# Ketosteroid isomerase-related protein: a nanobody, one change at a time

The target was the ketosteroid isomerase-related protein from Pseudomonadota: MELMAVAKQLVERVRDGDGTRLLDEIYDEDARSIEAWSPEGQDRETRGLDALRGKHAWWDEHMETHAMEVEGPFPHGRDKFALIYQVDATDRSNDQRFQMREVAVYTVADGKITREEFFYDRPG

The starting binder was a nanobody, numbered straight along the chain: QVQLQESGGGLEQPGGSLRLSCATSGVIYGLKGMGWYRQAPGKQRELVATFTSGGSTEYADFVEGRFTISRDNAKNTVYLQMNGLRPEDTAVYYCHAKSVWPKIGDDYDYWGQGTQVTVSS

A model of the two together, with the target as the first chain:
């Protein structure tokens, strides 16, 4: 129940375009965000709410999001759920419109998201 | 919003030294390279020195061992120690960073405003 309550809240907020406010409400202060790859010598992991806010701010500055579709939640065990995102956006730096699809796996402890990990093919 | 700010430029005599600094206003996610470019009047901007994300350094041939790039990760600062300055080193020196966002895979460039280095002839 705790897991699926968090998952349901996340899905509803993302569908409503309210995903950034979720960081203050359902994420642990030390939550980790892991991307599918990174350049050599760089960590795939970003730690803490301030760093995650930085990632969200970067996206909002550089991208115009036209649509965000969410499939799920897909529970796994007692403490994880997955979502599938489909994003339609325009990169403001070159005016190119693109679509991307990714799986996100979330870990929940004590009613808070403590970890999010994204899975997608490395572009290019 | 990440911003790059150069300092340390100025006027120097041939054979003299200058130390350039570049501070960042935040963490550049997905960093692939960070370093220095220069542009002399009437010329194209050219690489001087850069770090790669793996920690390797690359120097332009014209550096000839006179310049050294370094960084202080605790202060998010990159330096260029310039020794043996020559009149042909006169240029605006720009701090540069290149990043990639993993989900997109495209490169994003960050440039400072530049700092003037002038070596008297």
């Amino acid at each position: 129940m705790e897991l699926m309550a968090v998952a349901k809240q996340l899905v509803e907020r993302v569908r409503d375009g309210d995903g950034t406010r979720l960081l203050d409400e359902i994420y642990d202060e030390d939550a980790r965000s892991i991307e599918a790859w990174s350049p050599e010598g760089q960590d795939r992991e970003t730690r803490g709410l301030d760093a995650l806010r930085g990632k969200h701010a970067w996206w909002d500055e550089h991208m115009e999001t036209h649509a965000m579709e969410v499939e799920g939640p897909f529970p796994h065990g007692r403490d994880k759920f997955a979502l599938i995102y489909q994003v339609d956006a325009t990169d403001r730096s070159n005016d190119q419109r693109f679509q991307m699809r990714e799986v996100a796996v979330y870990t929940v402890a004590d009613g808070k998201i403590t970890r999010e990990e994204f899975f997608y093919d490395r572009p290019g | 919003q990440v911003q790059l700010q150069e300092s340390g430029g100025g006027l120097e005599q041939p054979g003299g030294s200058l130390r350039l600094s570049c501070a960042t206003s935040g963490v550049i996610y997905g960093l692939k390279g960070m370093g220095w470019y220069r542009q002399a009047p009437g010329k194209q901007r050219e690489l001087v020195a850069t770090f790669t994300s793996g920690g390797s350094t690359e120097y332009a041939d014209f550096v000839e061992g006179r310049f050294t790039i370094s960084r202080d990760n605790a202060k998010n600062t990159v330096y260029l120690q310039m020794n043996g300055l020559r009149p042909e080193d006169t240029a605006v020196y720009y701090c540069h960073a290149k990043s990639v966002w993993p989900k997109i895979g495209d490169d994003y460039d960050y440039w400072g405003q530049g700092t003037q280095v002038t070596v008297s002839s």

The structures and effects described here were all computed, not measured; they are likely, but nobody has verified them.

## I104L

The first mutant carried I104L, in CDR3, and the change was predicted to impair binding. In the starting design, I104 touched the target's W59, M63 and F98; L104 kept only F98. The binder's K103 also lost its packing against E35 and F118. Both side chains are greasy and similar in size, so the likely issue was shape: leucine branches differently and seems to have filled this spot less well.

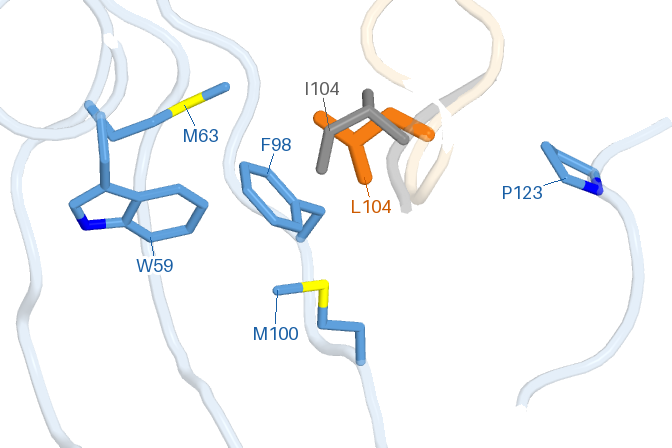
I104L in close-up, with the old side chain in gray, the new one in orange and the target's W59, M63, F98, M100 and P123 in blue. Here and below, any dashes link polar atoms that lie close in one sampled model; the discussion ignores those that don't recur across predictions.

## I104W

At the same position, I104W was computed to be strongly unfavorable. The model could not settle on a placement for this mutant, so there were no new contacts to read. The old ones were with W59, M63 and F98, and a plausible reading is that tryptophan was simply too bulky for the space isoleucine had filled.

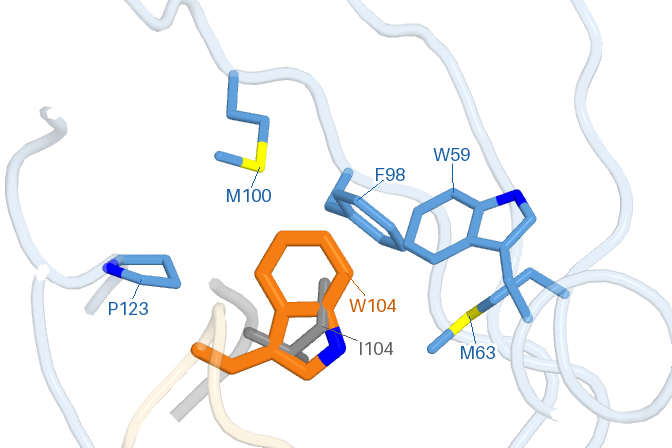
I104W beside the target's W59, M63, F98, M100 and P123.

## W101M

W101M, also in CDR3, came out about even with the current lead, so it was not carried forward. W101 had rested on the target's K55 and W58; M101 kept W58 alone. Elsewhere, Y29 lost E35 and K32 lost P39, while the backbone of L31 gained a hydrogen bond to Q42. Methionine is flexible and greasy, which may be why it could still serve against W58.

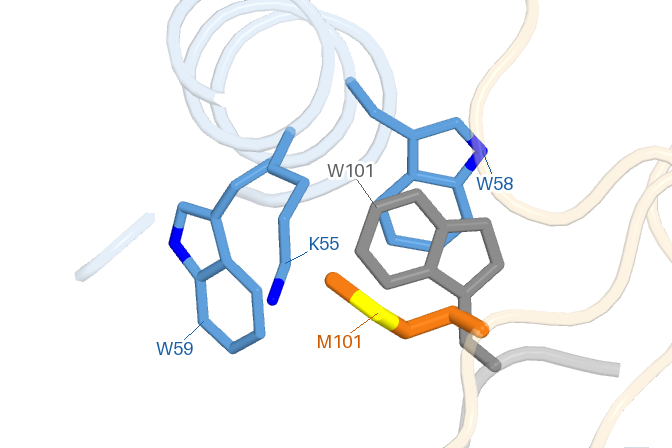
W101M beside the target's K55, W58 and W59.

## P102F

The P102F mutant was less likely to bind than the current lead, by the model. P102 had sat against the target's E35 and W37, with its backbone hydrogen-bonded to W37. F102 kept that bond and even reached S38, P39 and Q42, but W37 lost its packing with both residue 102 and V100. More contact was not better here, perhaps because the larger ring disturbed its neighbors.

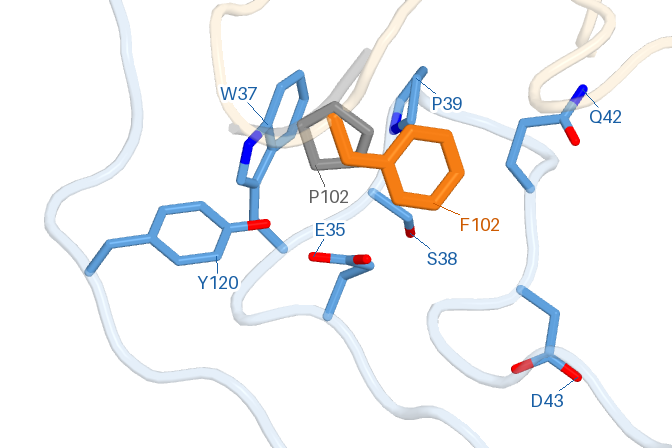
P102F beside the target's E35, W37, S38, P39, Q42, D43 and Y120.

## K103R and I104T

Two CDR3 changes came together here, K103R and I104T, and the pair was predicted to impair binding badly. In the current lead, K103 formed salt bridges with the target's E35 and E102 and lay among M100, F118 and Y120. Arginine keeps the positive charge but is larger, and threonine is smaller and more polar than isoleucine. No reliable placement emerged, and the pair cannot tell us which change did the harm.

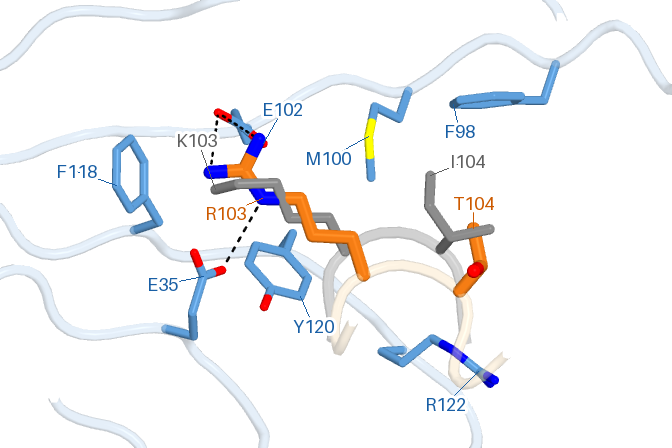
K103R and I104T beside the target's E35, F98, M100, E102, F118, Y120 and R122.

## K103A and Y110F

With K103A and Y110F, the mutant was again far less likely to bind, by the model. Alanine has no charge to offer E35 and E102, and phenylalanine lacks the hydroxyl that tyrosine has; Y110 had been hydrogen-bonded to the target's W58. Either loss could have mattered. The model gave no dependable pose, so the blame stays shared.

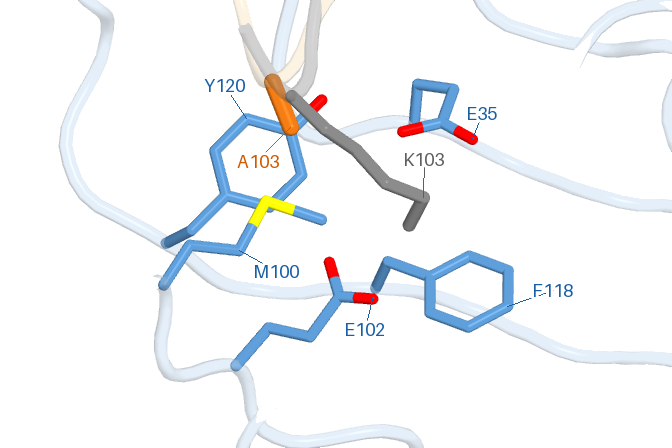
K103A beside the target's E35, M100, E102, F118 and Y120.

## I104Y

I104Y was computed to be highly unfavorable. As with tryptophan, the binder could not be placed with any assurance. Tyrosine is also much larger than isoleucine, and it brings a polar hydroxyl to a spot lined by W59, M63 and F98. Size is the likelier culprit, since it is what the two failed aromatic changes had in common.

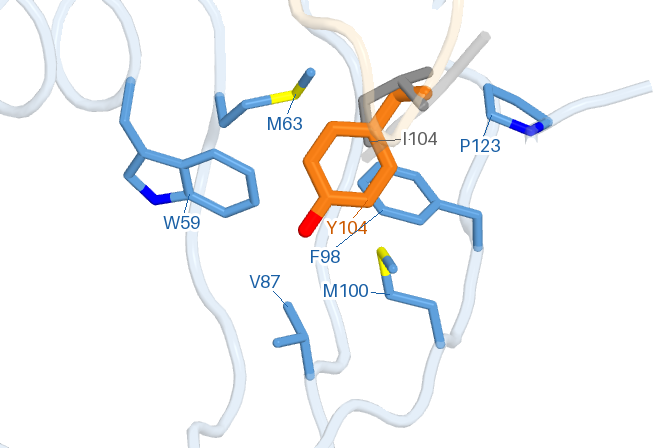
I104Y beside the target's W59, M63, V87, F98, M100 and P123.

## P102D

P102D was predicted to impair binding severely. It swapped a neutral proline, nestled by the target's E35 and W37, for an acid. No trustworthy pose came back. A negative charge placed near E35 would be expected to meet repulsion, which is a reasonable guess at the cause.

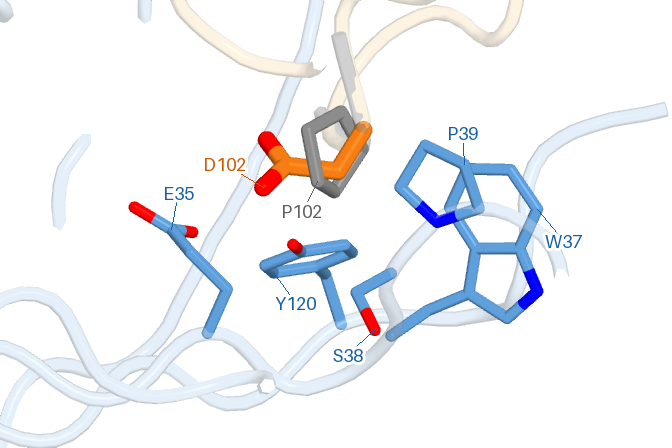
P102D beside the target's E35, W37, S38, P39 and Y120.

## W101F and I104T

This mutant joined W101F to I104T, and it was predicted to improve binding, so it became the current lead. F101 now touched the target's W58, W59 and M63, where W101 had touched K55 and W58. T104 kept only F98. Perhaps the smaller aromatic ring took over the greasy surface that I104 gave up. Y29 also gained W58 and V27 gained G54, while K103 lost some packing but kept its salt bridges. The two changes were never tested apart, so they share the credit.

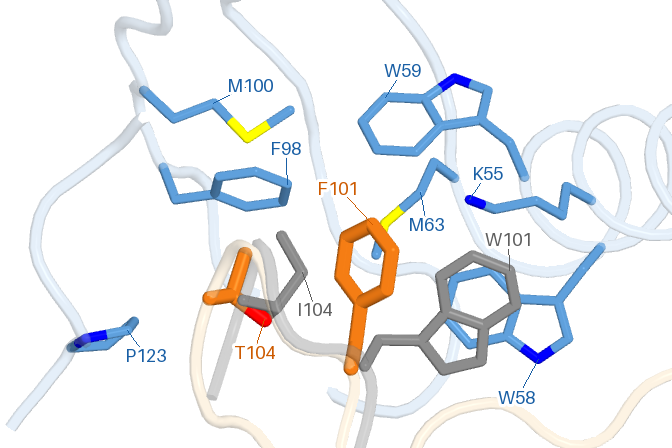
W101F and I104T beside the target's K55, W58, W59, M63, F98, M100 and P123.

## F101L and K103W

Built on that new lead, F101L with K103W was computed to be far less favorable. F101 had lain on W58, W59 and M63, and K103 had bridged E35 and E102. Leucine is not aromatic, and tryptophan carries no charge to pair with those two acids. The loss of charge is a likely contributor, but there was no clear pose and no way to separate the changes.

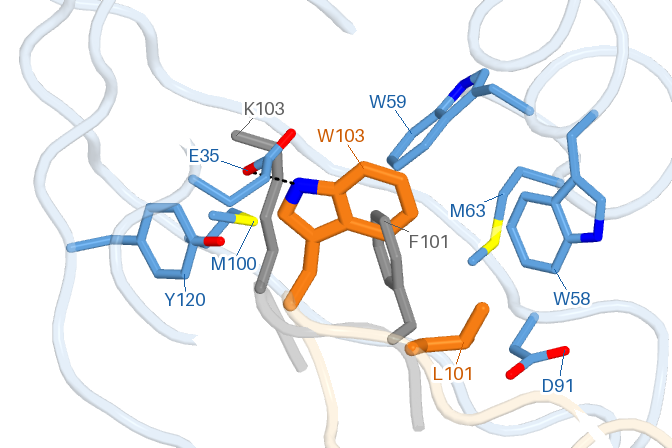
F101L and K103W beside the target's E35, W58, W59, M63, D91, M100 and Y120.

## L31I

L31I, in CDR1, made the mutant much less likely to bind, by the model. That was a steep drop for so modest a swap: L31 had only light contact with the target's P39 and Q42, and both side chains are greasy and of equal size. The model lost confidence in the pose, and the contacts do not explain why.

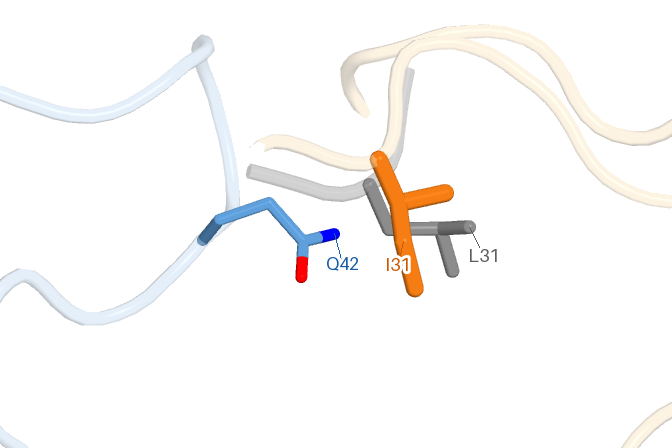
L31I beside the target's Q42, with the mutant laid onto the earlier design's pose.

## S99G

S99G, near the start of CDR3, was predicted to improve binding, and it was carried forward. Neither S99 nor G99 held a steady contact with the target. The one recorded gain was elsewhere: Y110 picked up a hydrogen bond to the target's H62. Glycine is the more flexible residue, so the loop may have settled more easily, but the contacts do not prove that.

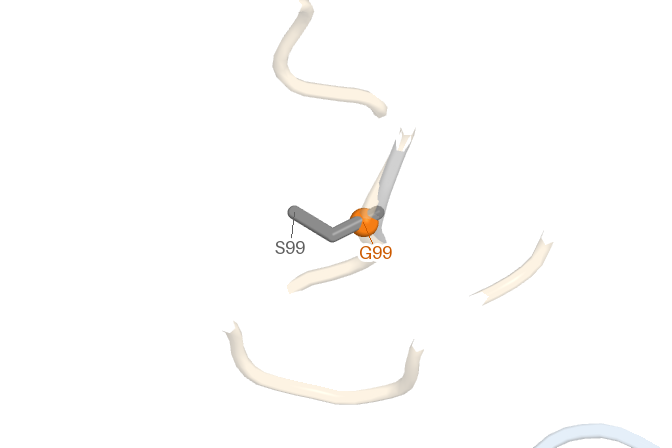
S99G in close-up, with no target residue near enough to be drawn.

## G30V

Next came G30V, in CDR1, and it too was computed to be favorable, giving another new lead. G30 had made only slight contact with the target's P39; V30 lay firmly against it. Valine offers a greasy side chain where glycine has none, which suits a proline. Nearby, Y29 gained a hydrogen bond to E35 and the backbone of L31 gained one to Q42, while F101 reached M100.

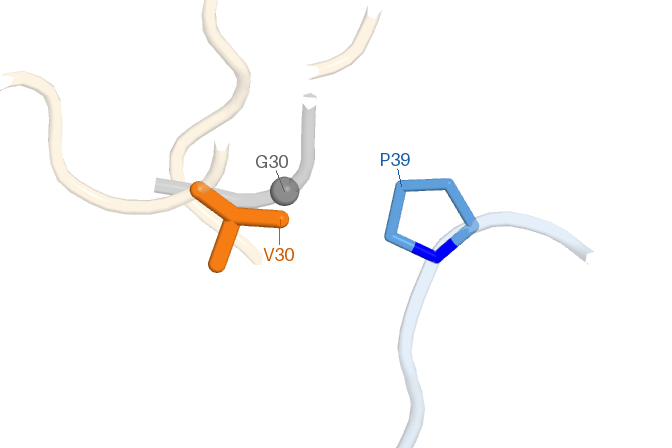
G30V beside the target's P39.

## K32W

K32W, two residues along in CDR1, was predicted to impair binding by a wide margin. K32 had rested on the target's P39; W32 turned up against W58 instead. That new contact came at a price: Y29 lost its hydrogen bond to E35, the backbone of L31 lost Q42, and S53 lost the backbone of E40. The bulky ring probably displaced more than it added.

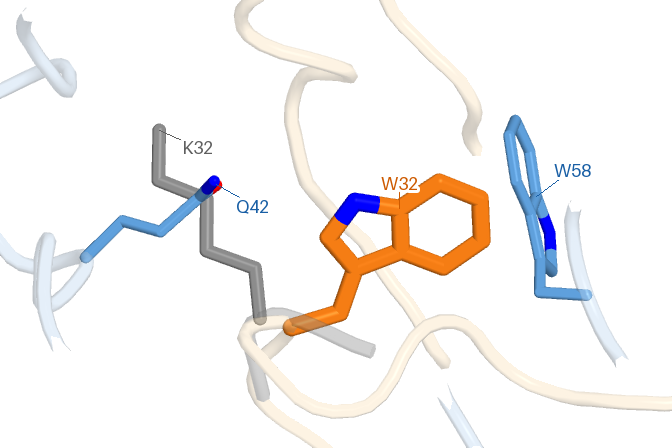
K32W beside the target's Q42 and W58, with the old binder laid onto the new pose.

## P102I

P102I was far less likely to bind than the current lead, by the model. The binder shifted to a different pose, in which I102 met M63, F98 and M100, and the old contacts with E35 and W37 were gone, along with the backbone hydrogen bond to W37. Isoleucine is greasier than proline, and it may have been drawn to the target's greasy patch at the expense of the original fit.

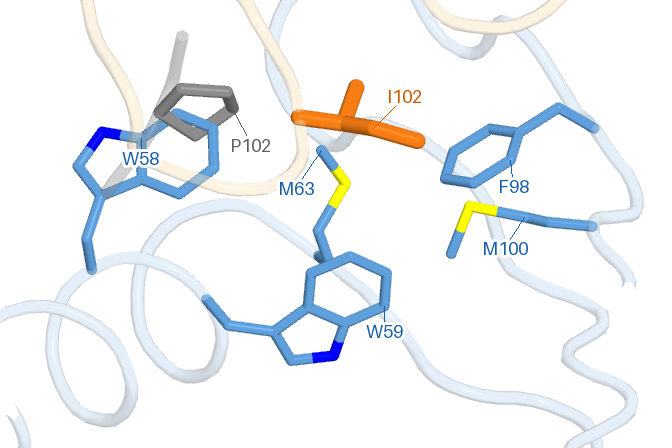
P102I beside the target's W58, W59, M63, F98 and M100, with the old binder laid onto the new pose.

## Y108N

Y108N, late in CDR3, was computed to be very unfavorable. Y108 had covered the target's W58, H62, D91 and S93 and hydrogen-bonded to D91. N108 made only faint contact with W58, H62 and S93, and the bond to D91 was gone. Asparagine is polar but small and has no ring, so it probably could not fill the space.

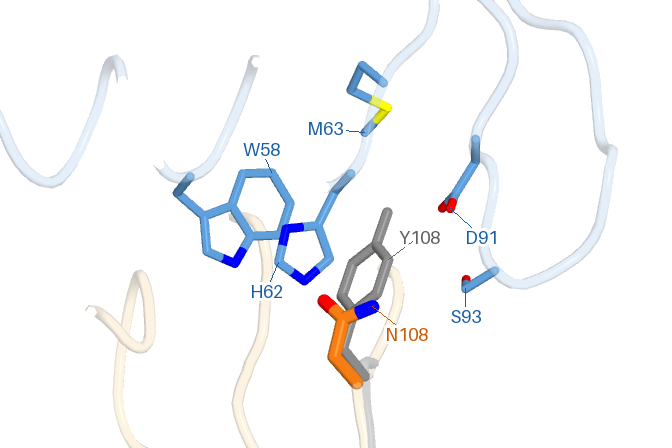
Y108N beside the target's W58, H62, M63, D91 and S93.

## S53D

S53D, in CDR2, was predicted to impair binding heavily. The side chain of S53 had hydrogen-bonded to the backbone of the target's E40, and its own backbone had bonded to Q42. D53 kept only a trace of contact with E40. Aspartate brings a negative charge close to an acidic residue, and repulsion is the likely reason.

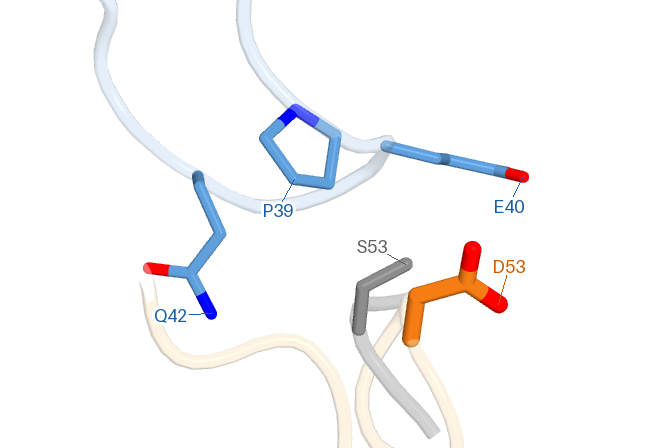
S53D beside the target's P39, E40 and Q42.

## F101P and D106M

The last mutant paired F101P with D106M, and it was far less likely to bind, by the model. F101 had touched W58, W59, M63 and M100, and proline has no aromatic ring to replace that cover. D106 sat near the target's D91, like charge facing like, so removing it might have seemed harmless. No firm pose resulted, and the two effects cannot be untangled.

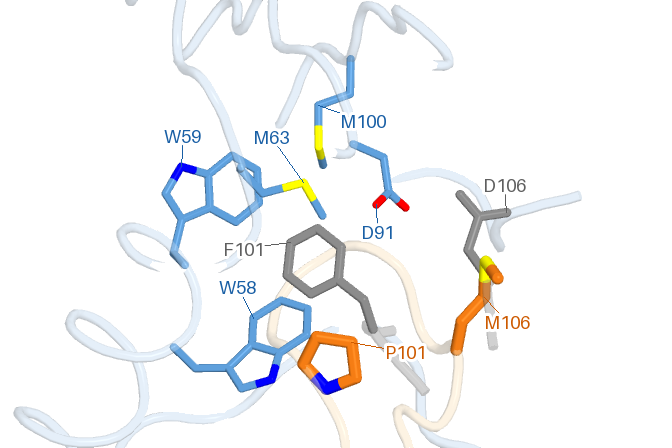
F101P and D106M beside the target's W58, W59, M63, D91 and M100.

## The final design

The overall best was therefore the G30V mutant, which also carried W101F, I104T and S99G. It was predicted to bind far better than the starting design, and its computed interface was a confident one.

The final binder sequence: QVQLQESGGGLEQPGGSLRLSCATSGVIYVLKGMGWYRQAPGKQRELVATFTSGGSTEYADFVEGRFTISRDNAKNTVYLQMNGLRPEDTAVYYCHAKGVFPKTGDDYDYWGQGTQVTVSS

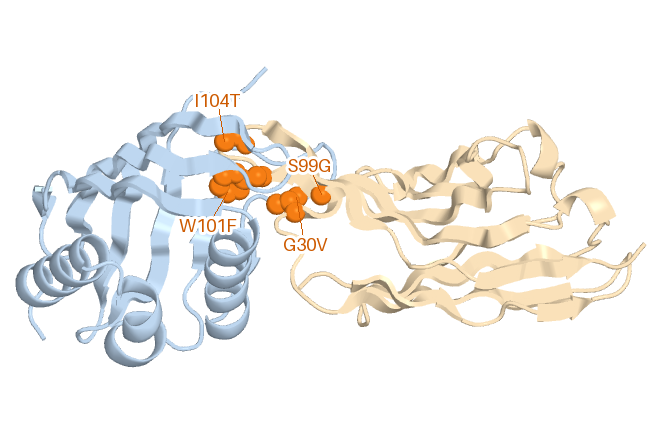
The whole final complex, with the target in pale blue, the binder in pale orange and the side chains that differ from the start as orange spheres.

## What this target wants from a binder

The predictions favor a CDR3 that matches a greasy patch flanked by acids. At 101, they favor phenylalanine against W58, W59 and M63, at least with threonine at 104. Methionine held its own in the original setting, while leucine and proline failed only in pairs. At 104, they favor a modest side chain: tryptophan and tyrosine fared badly, and threonine did well only alongside F101.

Position 102 favors proline, since phenylalanine, isoleucine and aspartate all lost ground. Lysine at 103 suits E35 and E102; every replacement did poorly, though always with a partner change. Tyrosine at 108 covers W58 and H62 and bonds to D91, and asparagine was no substitute.

Around the edge, the predictions favor a small greasy residue at 30 against P39, leucine at 31, lysine at 32, and serine at 53 by the backbone of E40. Glycine at 99 helped without touching the target.

What to avoid is a new negative charge near E35 or E40, or a bulky ring at 32 or 104. Added contact is no guarantee either: some mutants reached new target residues and were still predicted to bind less well.